# Antibody Fv variants against a Bacillaceae glutaredoxin-related protein

The Fv covers a stretch of β-strands on this glutaredoxin-related protein from Bacillaceae, along with the neighbouring loops and helices. The strands mix hydrophobic and charged side chains, while the helices present arginines and a lysine. All structures and effects described here come from computation, and none from experiment.

Target sequence: MKIVLYSKENCCLCDEAKDILRELQVEWEEVDIYKDERLLERYHLMIPVIEMNGDIVAYGRIHKDVIRKRLQQIRSS

Starting Fv: VH: QVQLVQSGAEVKKPGASVKVSCKAFGYTSTDAYIHWVRQAPGQGLEWVGWIDLANGDTNYAQKFQGRVTMTRDTSISTAYMELSRLRSDDTAVYYCARLEVRRPDEAIWGQGTMVTVSS VL: DIQMTQSPSSVSASVGDRVTIACRASESVEIALNWYQQRPGKAPQLLIYAAGTLGSGVPSRFSGSGSGTDFTLTINSLQPEDFATYYCQQTYADDKTFGGGTKLEIK

Computed backbone of the complex, before any changes:
């Protein structure tokens, strides 16, 4: 399981997303989009963005039930 | 930049197995997935599965569970798909596609491998 | 297993036209929906990921919209190179099923 959170500093929605991932007891890699011009161009209007196993799962306002359902899909197979 | 080159066309009889290779050229990392997708003549795309190049974990479409095995050899930048107990409806072009972690905007495809199953 | 239904199965259009292609999932796939273009005799290419985000190098005349079960690919001002077959794919479930395809032909 590979989870990536695309974020920036001083981002309330990013903090909410991290709280959700923490509550779901998953590990993630955090990527600051401001350190990569391509990521900034792509995601600056979308952050936070969550990628699981190479696929974008959710962005913007992250909902815990959305993430939980995707985790259950992967874990149950 | 990065290119995927697949092994050549195969002709097989029903009941045999086939192993298709997918070799990456150029700068590559192991933080990526190789997906396998097939296309029967005149038909649409069908997802077969993926392999995680970093750790070898696999995920197969339910239709292929028990008949497909995906492996990789990171030392030669090559992924493999083996399909066993072939039947005529397995006749298709088999594609590999490389998807890098953090690059969901890009997919790099191999040229395809025609596998023909006929008696 | 999530079934993906594309419509129409084929469409005829002229250069400069606007074309809309639909994709419906049998259950919600949220935003986990990709679009691919396949030109005759070629491998597929990614156009759209996460329902509406353009793939790398994809012209802005392509756009995607939708979430849940109903999705749309729109091609604005068709170019000669856009005559191809288009596929949607859900990436929500472990089994990443494709739609049946929509063939876009020159009128």
């Amino acid at each position: 399981m590979k989870i990536v959170l695309y974020s920036k500093e001083n981002c309330c929605l990013c903090d909410e997303a991290k709280d959700i991932l923490r509550e779901l007891q998953v590990e993630w890699e955090e990527v600051d989009i401001y350190k990569d011009e391509r990521l900034l161009e792509r995601y600056h209007l979308m952050i936070p963005v969550i990628e699981m196993n190479g696929d974008i799962v959710a962005y913007g306002r992250i909902h815990k039930d959305v993430i939980r359902k995707r985790l259950q899909q992967i874990r149950s197979s | 930049q990065v290119q995927l080159v697949q092994s050549g066309a195969e002709v097989k009889k029903p009941g045999a197995s086939v192993k298709v290779s997918c070799k990456a050229f150029g700068y590559t990392s192991t933080d990526a997935y190789i997906h396998w997708v097939r296309q029967a003549p005149g038909q649409g795309l069908e997802w077969v599965g993926w392999i995680d190049l970093a750790n070898g974990d696999t995920n197969y479409a339910q239709k292929f569970q028990g008949r497909v095995t995906m492996t990789r050899d990171t030392s030669i930048s090559t992924a493999y798909m083996e399909l066993s107990r072939l039947r005529s409806d397995d006749t298709a072009v088999y594609y590999c596609a490389r998807l890098e972690v953090r690059r969901p905007d890009e997919a790099i495809w191999g040229q395809g491998t025609m596998v023909t199953v006929s008696s | 297993d999530i079934q993906m239904t594309q419509s129409p199965s084929s469409v005829s259009a002229s250069v400069g036209d606007r074309v809309t292609i639909a994709c419906r999932a049998s259950e919600s796939v949220e935003i986990a929906l990709n679009w691919y273009q396949q030109r005759p005799g070629k491998a597929p290419q990614l156009l759209i990921y996460a329902a509406g985000t353009l793939g790398s190098g994809v012209p802005s005349r392509f756009s995607g919209s939708g979430s849940g079960t109903d999705f749309t690919l729109t091609i604005n001002s068709l170019q000669p190179e856009d005559f191809a077959t288009y596929y949607c794919q859900q990436t929500y479930a472990d089994d990443k099923t494709f739609g049946g395809g929509t063939k876009l032909e020159i009128k």

HC and LC mark the binder's heavy and light chains, each numbered sequentially rather than by an antibody scheme. At the start, the HC loops cover target Lys2, Val4 and Glu29 and reach across to Arg42. The LC lies along target Asp55 to Tyr59 and the helix carrying Arg70. Each design is compared with the baseline, meaning the best design so far.

## HC Arg102→Gly

Swapping HC Arg102 in CDR-H3 for glycine gives a design that scores far below the baseline. The arginine lies against target Val4, Glu29 and Val31, forms a salt bridge with Glu29 and makes a backbone hydrogen bond to Glu51. The glycine variant cannot be placed reliably on the target, which suggests that this side chain helps anchor the loop.

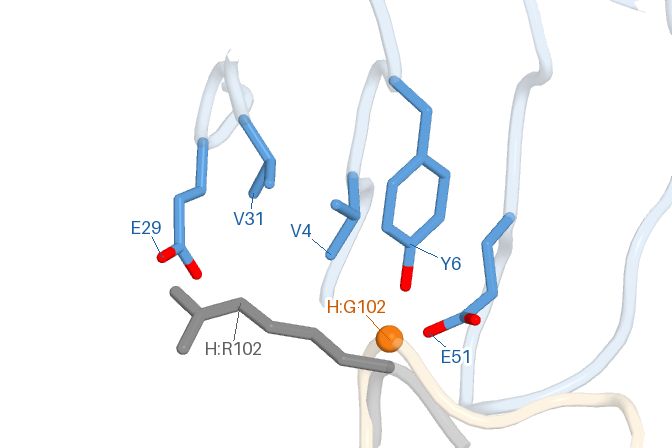
HC Arg102→Gly, with the old side chain in gray, the new residue in orange and target Val4, Tyr6, Glu29, Val31 and Glu51 in blue. Throughout, dashed lines are the polar contacts of just the one model drawn; only those that persist from model to model count as bonds in the text.

## HC Arg103→Lys

With HC Arg103→Lys, next along CDR-H3, predicted affinity is about the same, and the baseline stays. The arginine sits near target Arg38, another positive charge, whereas lysine only grazes target Tyr6 and Glu51. Neither side chain seems to contribute much.

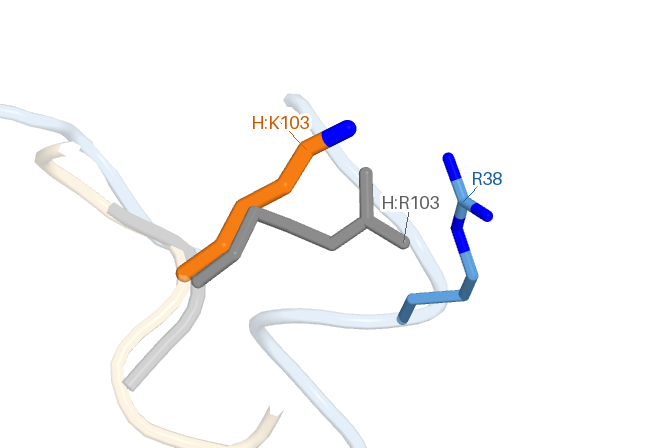
HC Arg103→Lys beside target Arg38.

## HC Val101→Lys and HC Arg102→Ile

Combining HC Val101→Lys and HC Arg102→Ile in CDR-H3 makes predicted affinity far lower. No dependable binding mode emerges. Lysine would put a positive charge where valine rests on target Lys2, and isoleucine cannot pair with target Glu29. Either swap could be responsible.

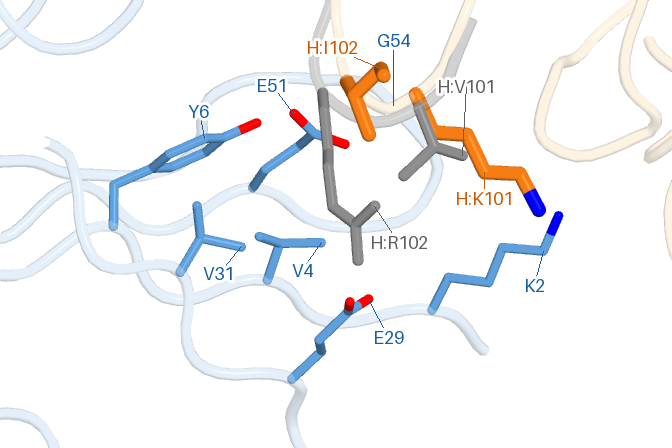
HC Val101→Lys and HC Arg102→Ile overlaid on the baseline pose, near target Lys2, Val4, Glu29 and Glu51.

## HC Arg102→Tyr

The HC Arg102→Tyr design is predicted to bind far more weakly. Its position on the target is uncertain, so new contacts cannot be assigned. A ring could in principle cover target Val4 and Val31, but it lacks the flexible, positively charged arm that reaches Glu29. Bulk alone appears insufficient.

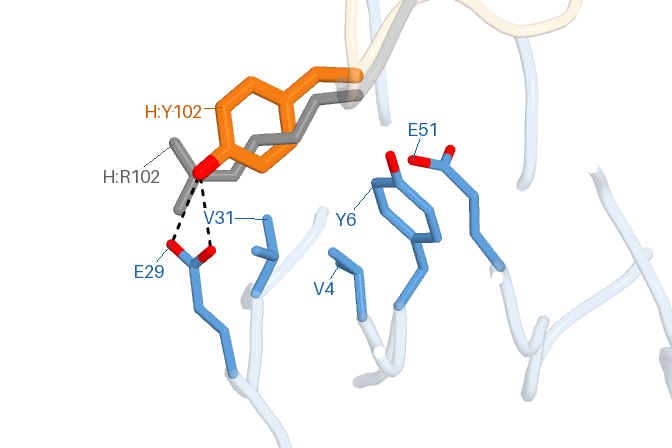
HC Arg102→Tyr with target Val4, Tyr6, Glu29, Val31 and Glu51.

## LC Tyr92→Trp

LC Tyr92→Trp, in CDR-L3, scores far above the baseline and is carried forward. Tyrosine leans on target Arg70 and Gln73. Tryptophan keeps the packing and backbone hydrogen bond with Arg70 and reaches target Val57 and Val66, so its larger ring probably buries more hydrophobic surface between strand and helix.

Elsewhere, LC Ile31 picks up target Ile56 and LC Tyr49 meets target Tyr43, while LC Thr91 loses its backbone hydrogen bond to target Arg70.

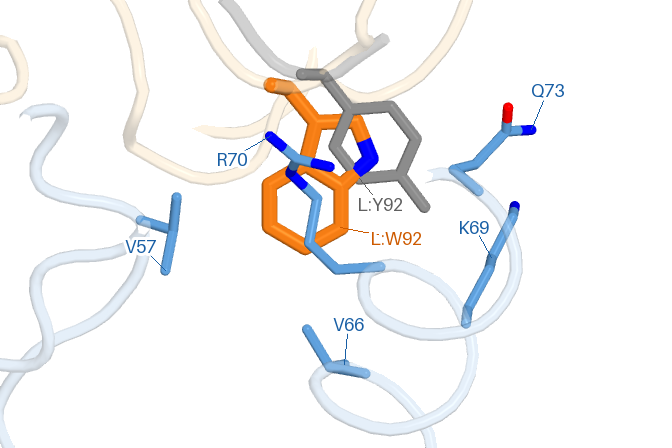
LC Tyr92→Trp among target Val57, Val66, Lys69, Arg70 and Gln73.

## LC Ile31→Val and LC Ala32→Tyr

Predicted affinity is far lower with LC Ile31→Val and LC Ala32→Tyr together in CDR-L1. In the baseline, the isoleucine spans target Ile56 to Tyr59, and the alanine just brushes Ile56 and Val57. The variant has no trustworthy docked structure. Valine may cover too little of the strand, or tyrosine may crowd it.

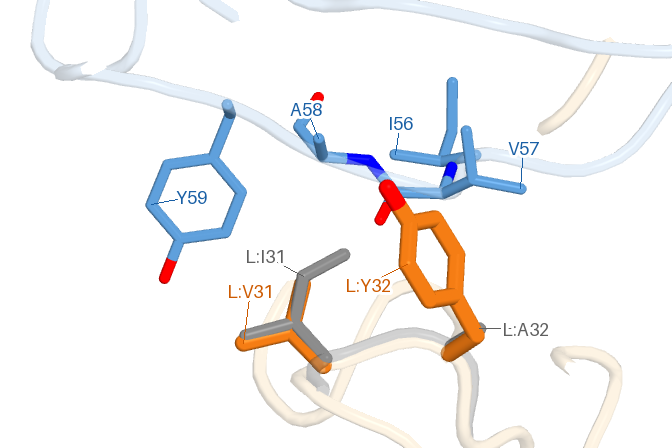
LC Ile31→Val and LC Ala32→Tyr overlaid on the baseline pose, along target Ile56 to Tyr59.

## LC Ala50→Ile and LC Trp92→Gln

A design pairing LC Ala50→Ile in CDR-L2 with LC Trp92→Gln scores far below the baseline. Isoleucine adds target Tyr59 to alanine's contact with Ile56. Glutamine keeps the backbone hydrogen bond to target Arg70 but gives up tryptophan's packing. That loss is a plausible cause, although the swaps are not tested separately and other contacts shift too, with HC Tyr33 losing its hydrogen bond to target Asn53.

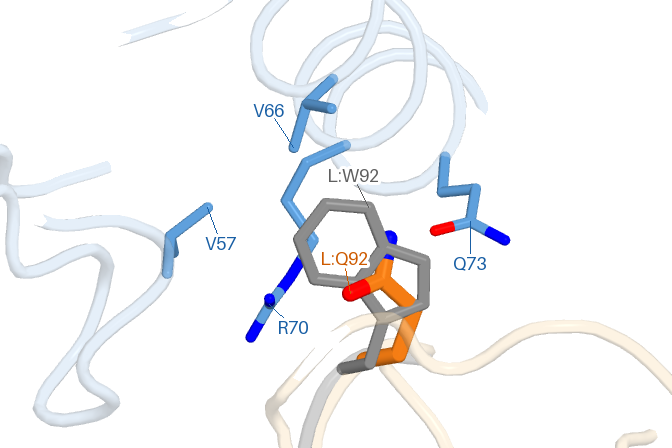
LC Trp92→Gln with target Val57, Val66, Arg70 and Gln73.

## LC Thr91→His and LC Trp92→Asp

Making LC Thr91→His and LC Trp92→Asp together in CDR-L3 leaves predicted affinity roughly unchanged, and neither is kept. Histidine stays against target Asp55 and adds hydrogen bonds to Arg70. Aspartate trades the ring's contacts for a salt bridge with target Lys69 and a backbone hydrogen bond to Gln73. LC Lys96 also switches from target Asp55 to Gln73. This polar network may offset the lost packing.

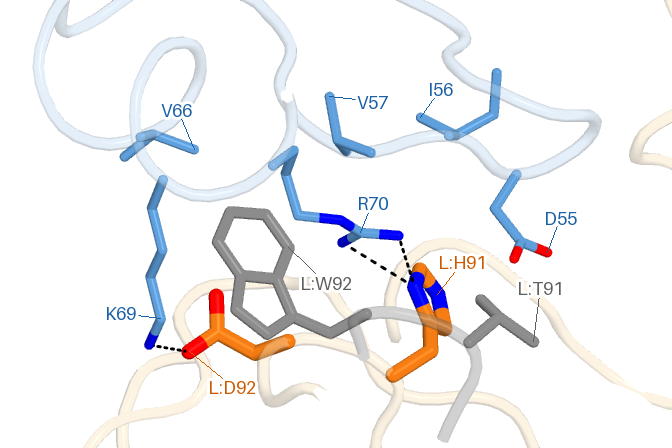
LC Thr91→His and LC Trp92→Asp near target Asp55, Val57, Val66, Lys69 and Arg70.

## LC Trp92→Glu

The single swap LC Trp92→Glu scores below the baseline. Glutamate retains the backbone hydrogen bond to target Arg70 and adds a salt bridge to it, and LC Thr91 regains its own backbone bond there. However, tryptophan's packing disappears, as does that of LC Tyr49 on target Tyr43. The charge pair seems to repay only part of the loss.

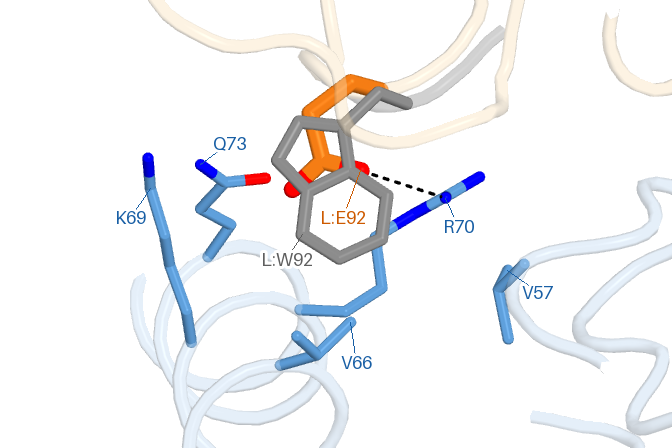
LC Trp92→Glu with target Val57, Val66, Lys69, Arg70 and Gln73.

## HC Val101→Ile and LC Leu54→Asp

With HC Val101→Ile in CDR-H3 and LC Leu54→Asp in CDR-L2, the design scores level with the baseline, which is retained. Isoleucine stays on target Lys2 and extends to Asn53. Aspartate, like leucine before it, only skims target Arg42. No salt bridge forms, which may be why the complementary charge brings no evident gain.

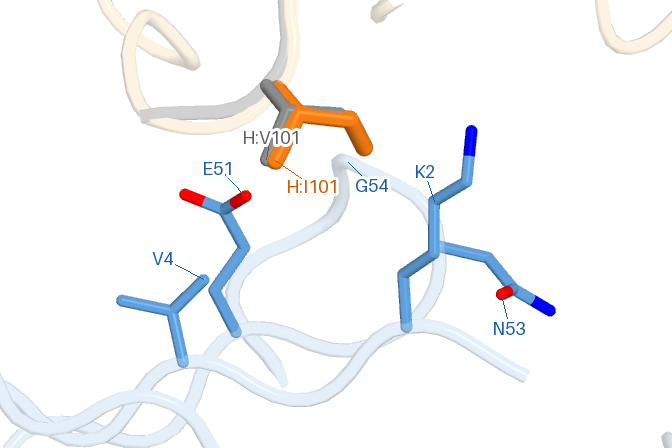
HC Val101→Ile near target Lys2, Val4, Glu51, Asn53 and Gly54.

## LC Ile31→Thr

Carrying LC Ile31→Thr, the Fv is predicted to bind much more weakly. Isoleucine covers target Ile56, Val57, Ala58 and Tyr59, whereas the smaller, more polar threonine holds only Tyr59. LC Tyr49 also loses target Tyr43, and HC Arg102 loses target Val4. Hydrophobic coverage of this strand may therefore help seat the whole Fv.

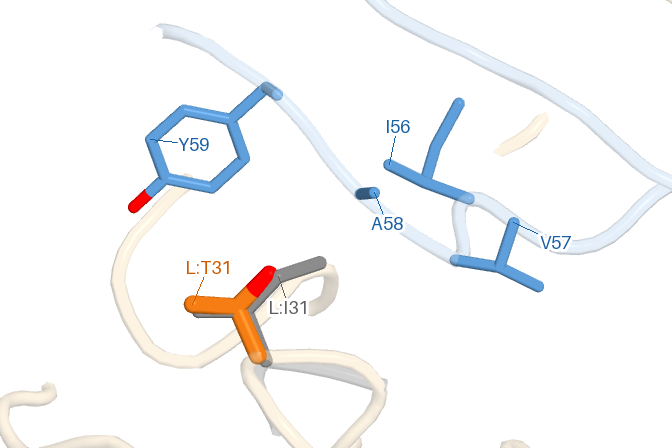
LC Ile31→Thr against target Ile56, Val57, Ala58 and Tyr59.

## HC Asp31→Asn

HC Asp31→Asn, in CDR-H1, makes little difference to predicted affinity and is not carried forward. Aspartate's packing and salt bridge with target Lys2 give way to a hydrogen bond. A neutral partner may suffice because HC Asp52 already offers that lysine a negative charge.

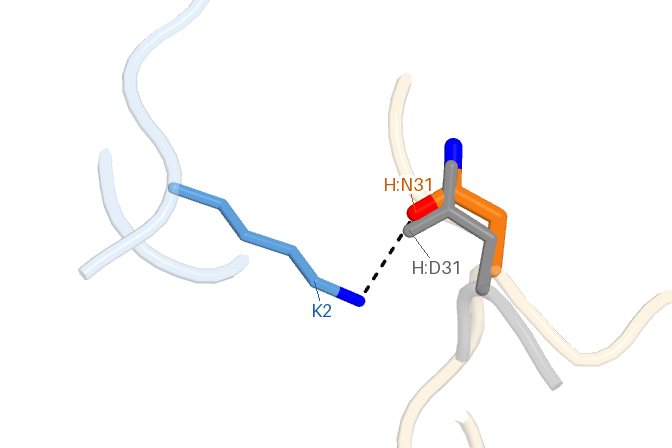
HC Asp31→Asn beside target Lys2.

## HC Pro104→Val

Predicted affinity is higher with HC Pro104→Val in CDR-H3, and this becomes the baseline. Proline rests on target Ile56, while valine also reaches Glu51 and Gly54. LC Tyr49 gains a hydrogen bond to target Arg42, though LC Trp92 slips off target Val57. The branched side chain probably fills this space more fully, and removing proline's ring may let the loop settle.

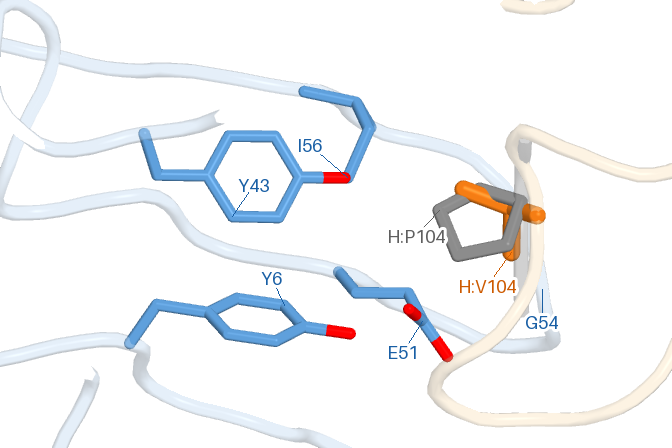
HC Pro104→Val among target Tyr6, Tyr43, Glu51, Gly54 and Ile56.

## HC Ala54→Glu and LC Asp94→Tyr

The design with HC Ala54→Glu in CDR-H2 and LC Asp94→Tyr in CDR-L3 is predicted to bind more tightly, and both swaps join the baseline. Alanine hardly reaches target Lys2, but the longer glutamate lies against it and forms a salt bridge. Tyrosine rests on target Ser77, replacing aspartate's hydrogen bond there and its salt bridge with target Arg70. The gain cannot be assigned to either swap alone.

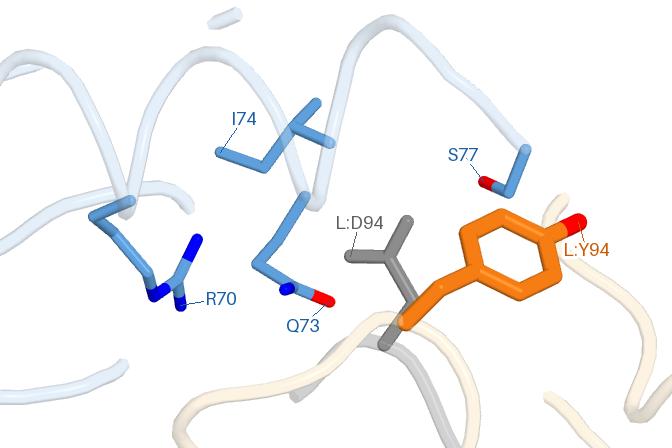
LC Asp94→Tyr with target Arg70, Gln73, Ile74 and Ser77.

## HC Leu99→Ser and LC Lys96→Asn

Together, HC Leu99→Ser in CDR-H3 and LC Lys96→Asn in CDR-L3 score far below the baseline. Leucine and serine both make only glancing contact with target Gly54. Asparagine finds no stable partner, so lysine's salt bridge to target Asp55 is lost, along with its possible repulsion from Arg70. LC Leu54 also loses a backbone hydrogen bond to target Arg42. The missing bridge is one likely cause, but HC Leu99 may also support the loop's shape.

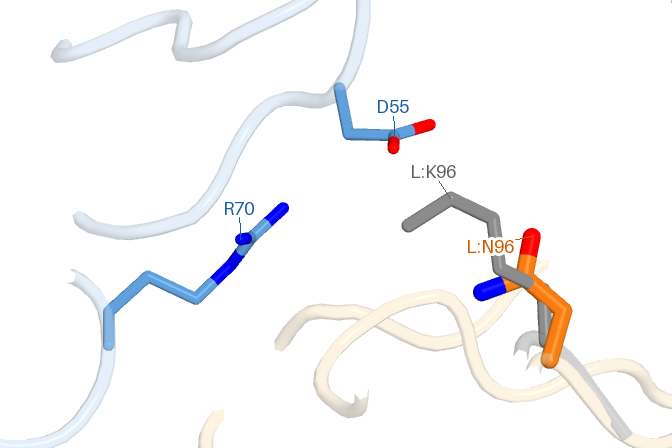
LC Lys96→Asn with target Asp55 and Arg70.

## HC Leu99→Val and HC Arg102→Gly

When HC Leu99→Val accompanies HC Arg102→Gly, predicted affinity is lower. Valine remains at the fringe of target Gly54. On this baseline, glycine can be placed and makes backbone hydrogen bonds to target Tyr6 and Glu51, but arginine's packing and its salt bridge to target Glu29 are gone. That fits the earlier glycine result, although valine's share is unknown.

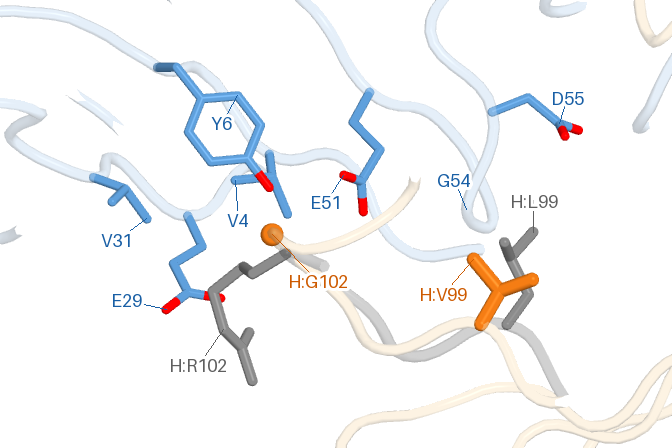
HC Leu99→Val and HC Arg102→Gly near target Val4, Tyr6, Glu29, Glu51 and Gly54.

## HC Arg102→Lys

HC Arg102→Lys scores on a par with the baseline, so arginine stays. Lysine no longer reaches target Val31, but it preserves the packing on Val4 and Glu29, the Glu29 salt bridge and the backbone hydrogen bond to Glu51. Set beside the other swaps here, this suggests that the position needs a long, positively charged side chain.

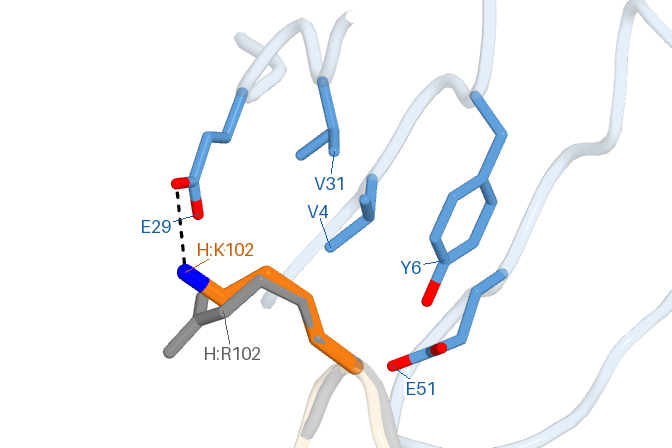
HC Arg102→Lys with target Val4, Tyr6, Glu29, Val31 and Glu51.

## The resulting Fv

The best design overall carries LC Tyr92→Trp, HC Pro104→Val, HC Ala54→Glu and LC Asp94→Tyr. It is predicted to bind far more tightly than the start, and its interface is modelled with confidence.

Final Fv: VH: QVQLVQSGAEVKKPGASVKVSCKAFGYTSTDAYIHWVRQAPGQGLEWVGWIDLENGDTNYAQKFQGRVTMTRDTSISTAYMELSRLRSDDTAVYYCARLEVRRVDEAIWGQGTMVTVSS VL: DIQMTQSPSSVSASVGDRVTIACRASESVEIALNWYQQRPGKAPQLLIYAAGTLGSGVPSRFSGSGSGTDFTLTINSLQPEDFATYYCQQTWAYDKTFGGGTKLEIK

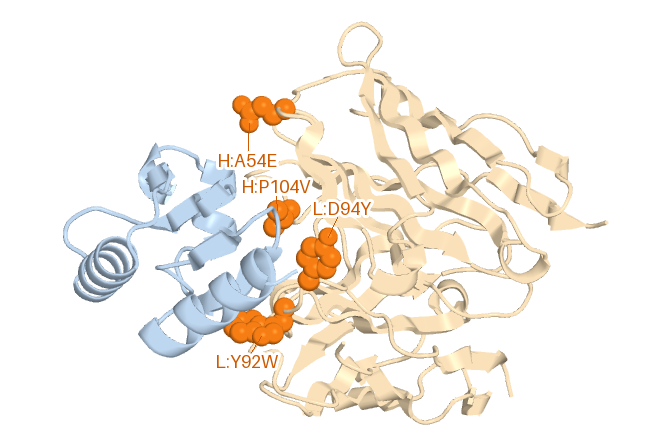
The whole final complex, with the target in pale blue, the binder in pale orange and the side chains that differ from the start as orange spheres.

## What this target wants from a binder

The predictions favor hydrophobic coverage of the target strand around Ile56 and the adjacent helix. That means isoleucine at LC 31, valine over proline at HC 104, and tryptophan at LC 92 against target Val66 and Arg70. LC His91 with LC Asp92 is a polar alternative of similar predicted affinity.

Around that patch, they favor complementary charges: arginine or lysine at HC 102 for target Glu29, and probably lysine at LC 96 for target Asp55. Acidic HC residues surround target Lys2, although HC 31 tolerates asparagine and the support for HC Glu54 is shared with LC Tyr94. Conservative swaps at HC 101 and HC 103 appear to matter little.

The predictions argue against glycine or tyrosine at HC 102, threonine at LC 31 and glutamate alone at LC 92. Paired swaps also cast suspicion on lysine at HC 101, bulk at LC 32 or LC 50, glutamine at LC 92 and smaller residues at HC 99, though none of these is tested alone.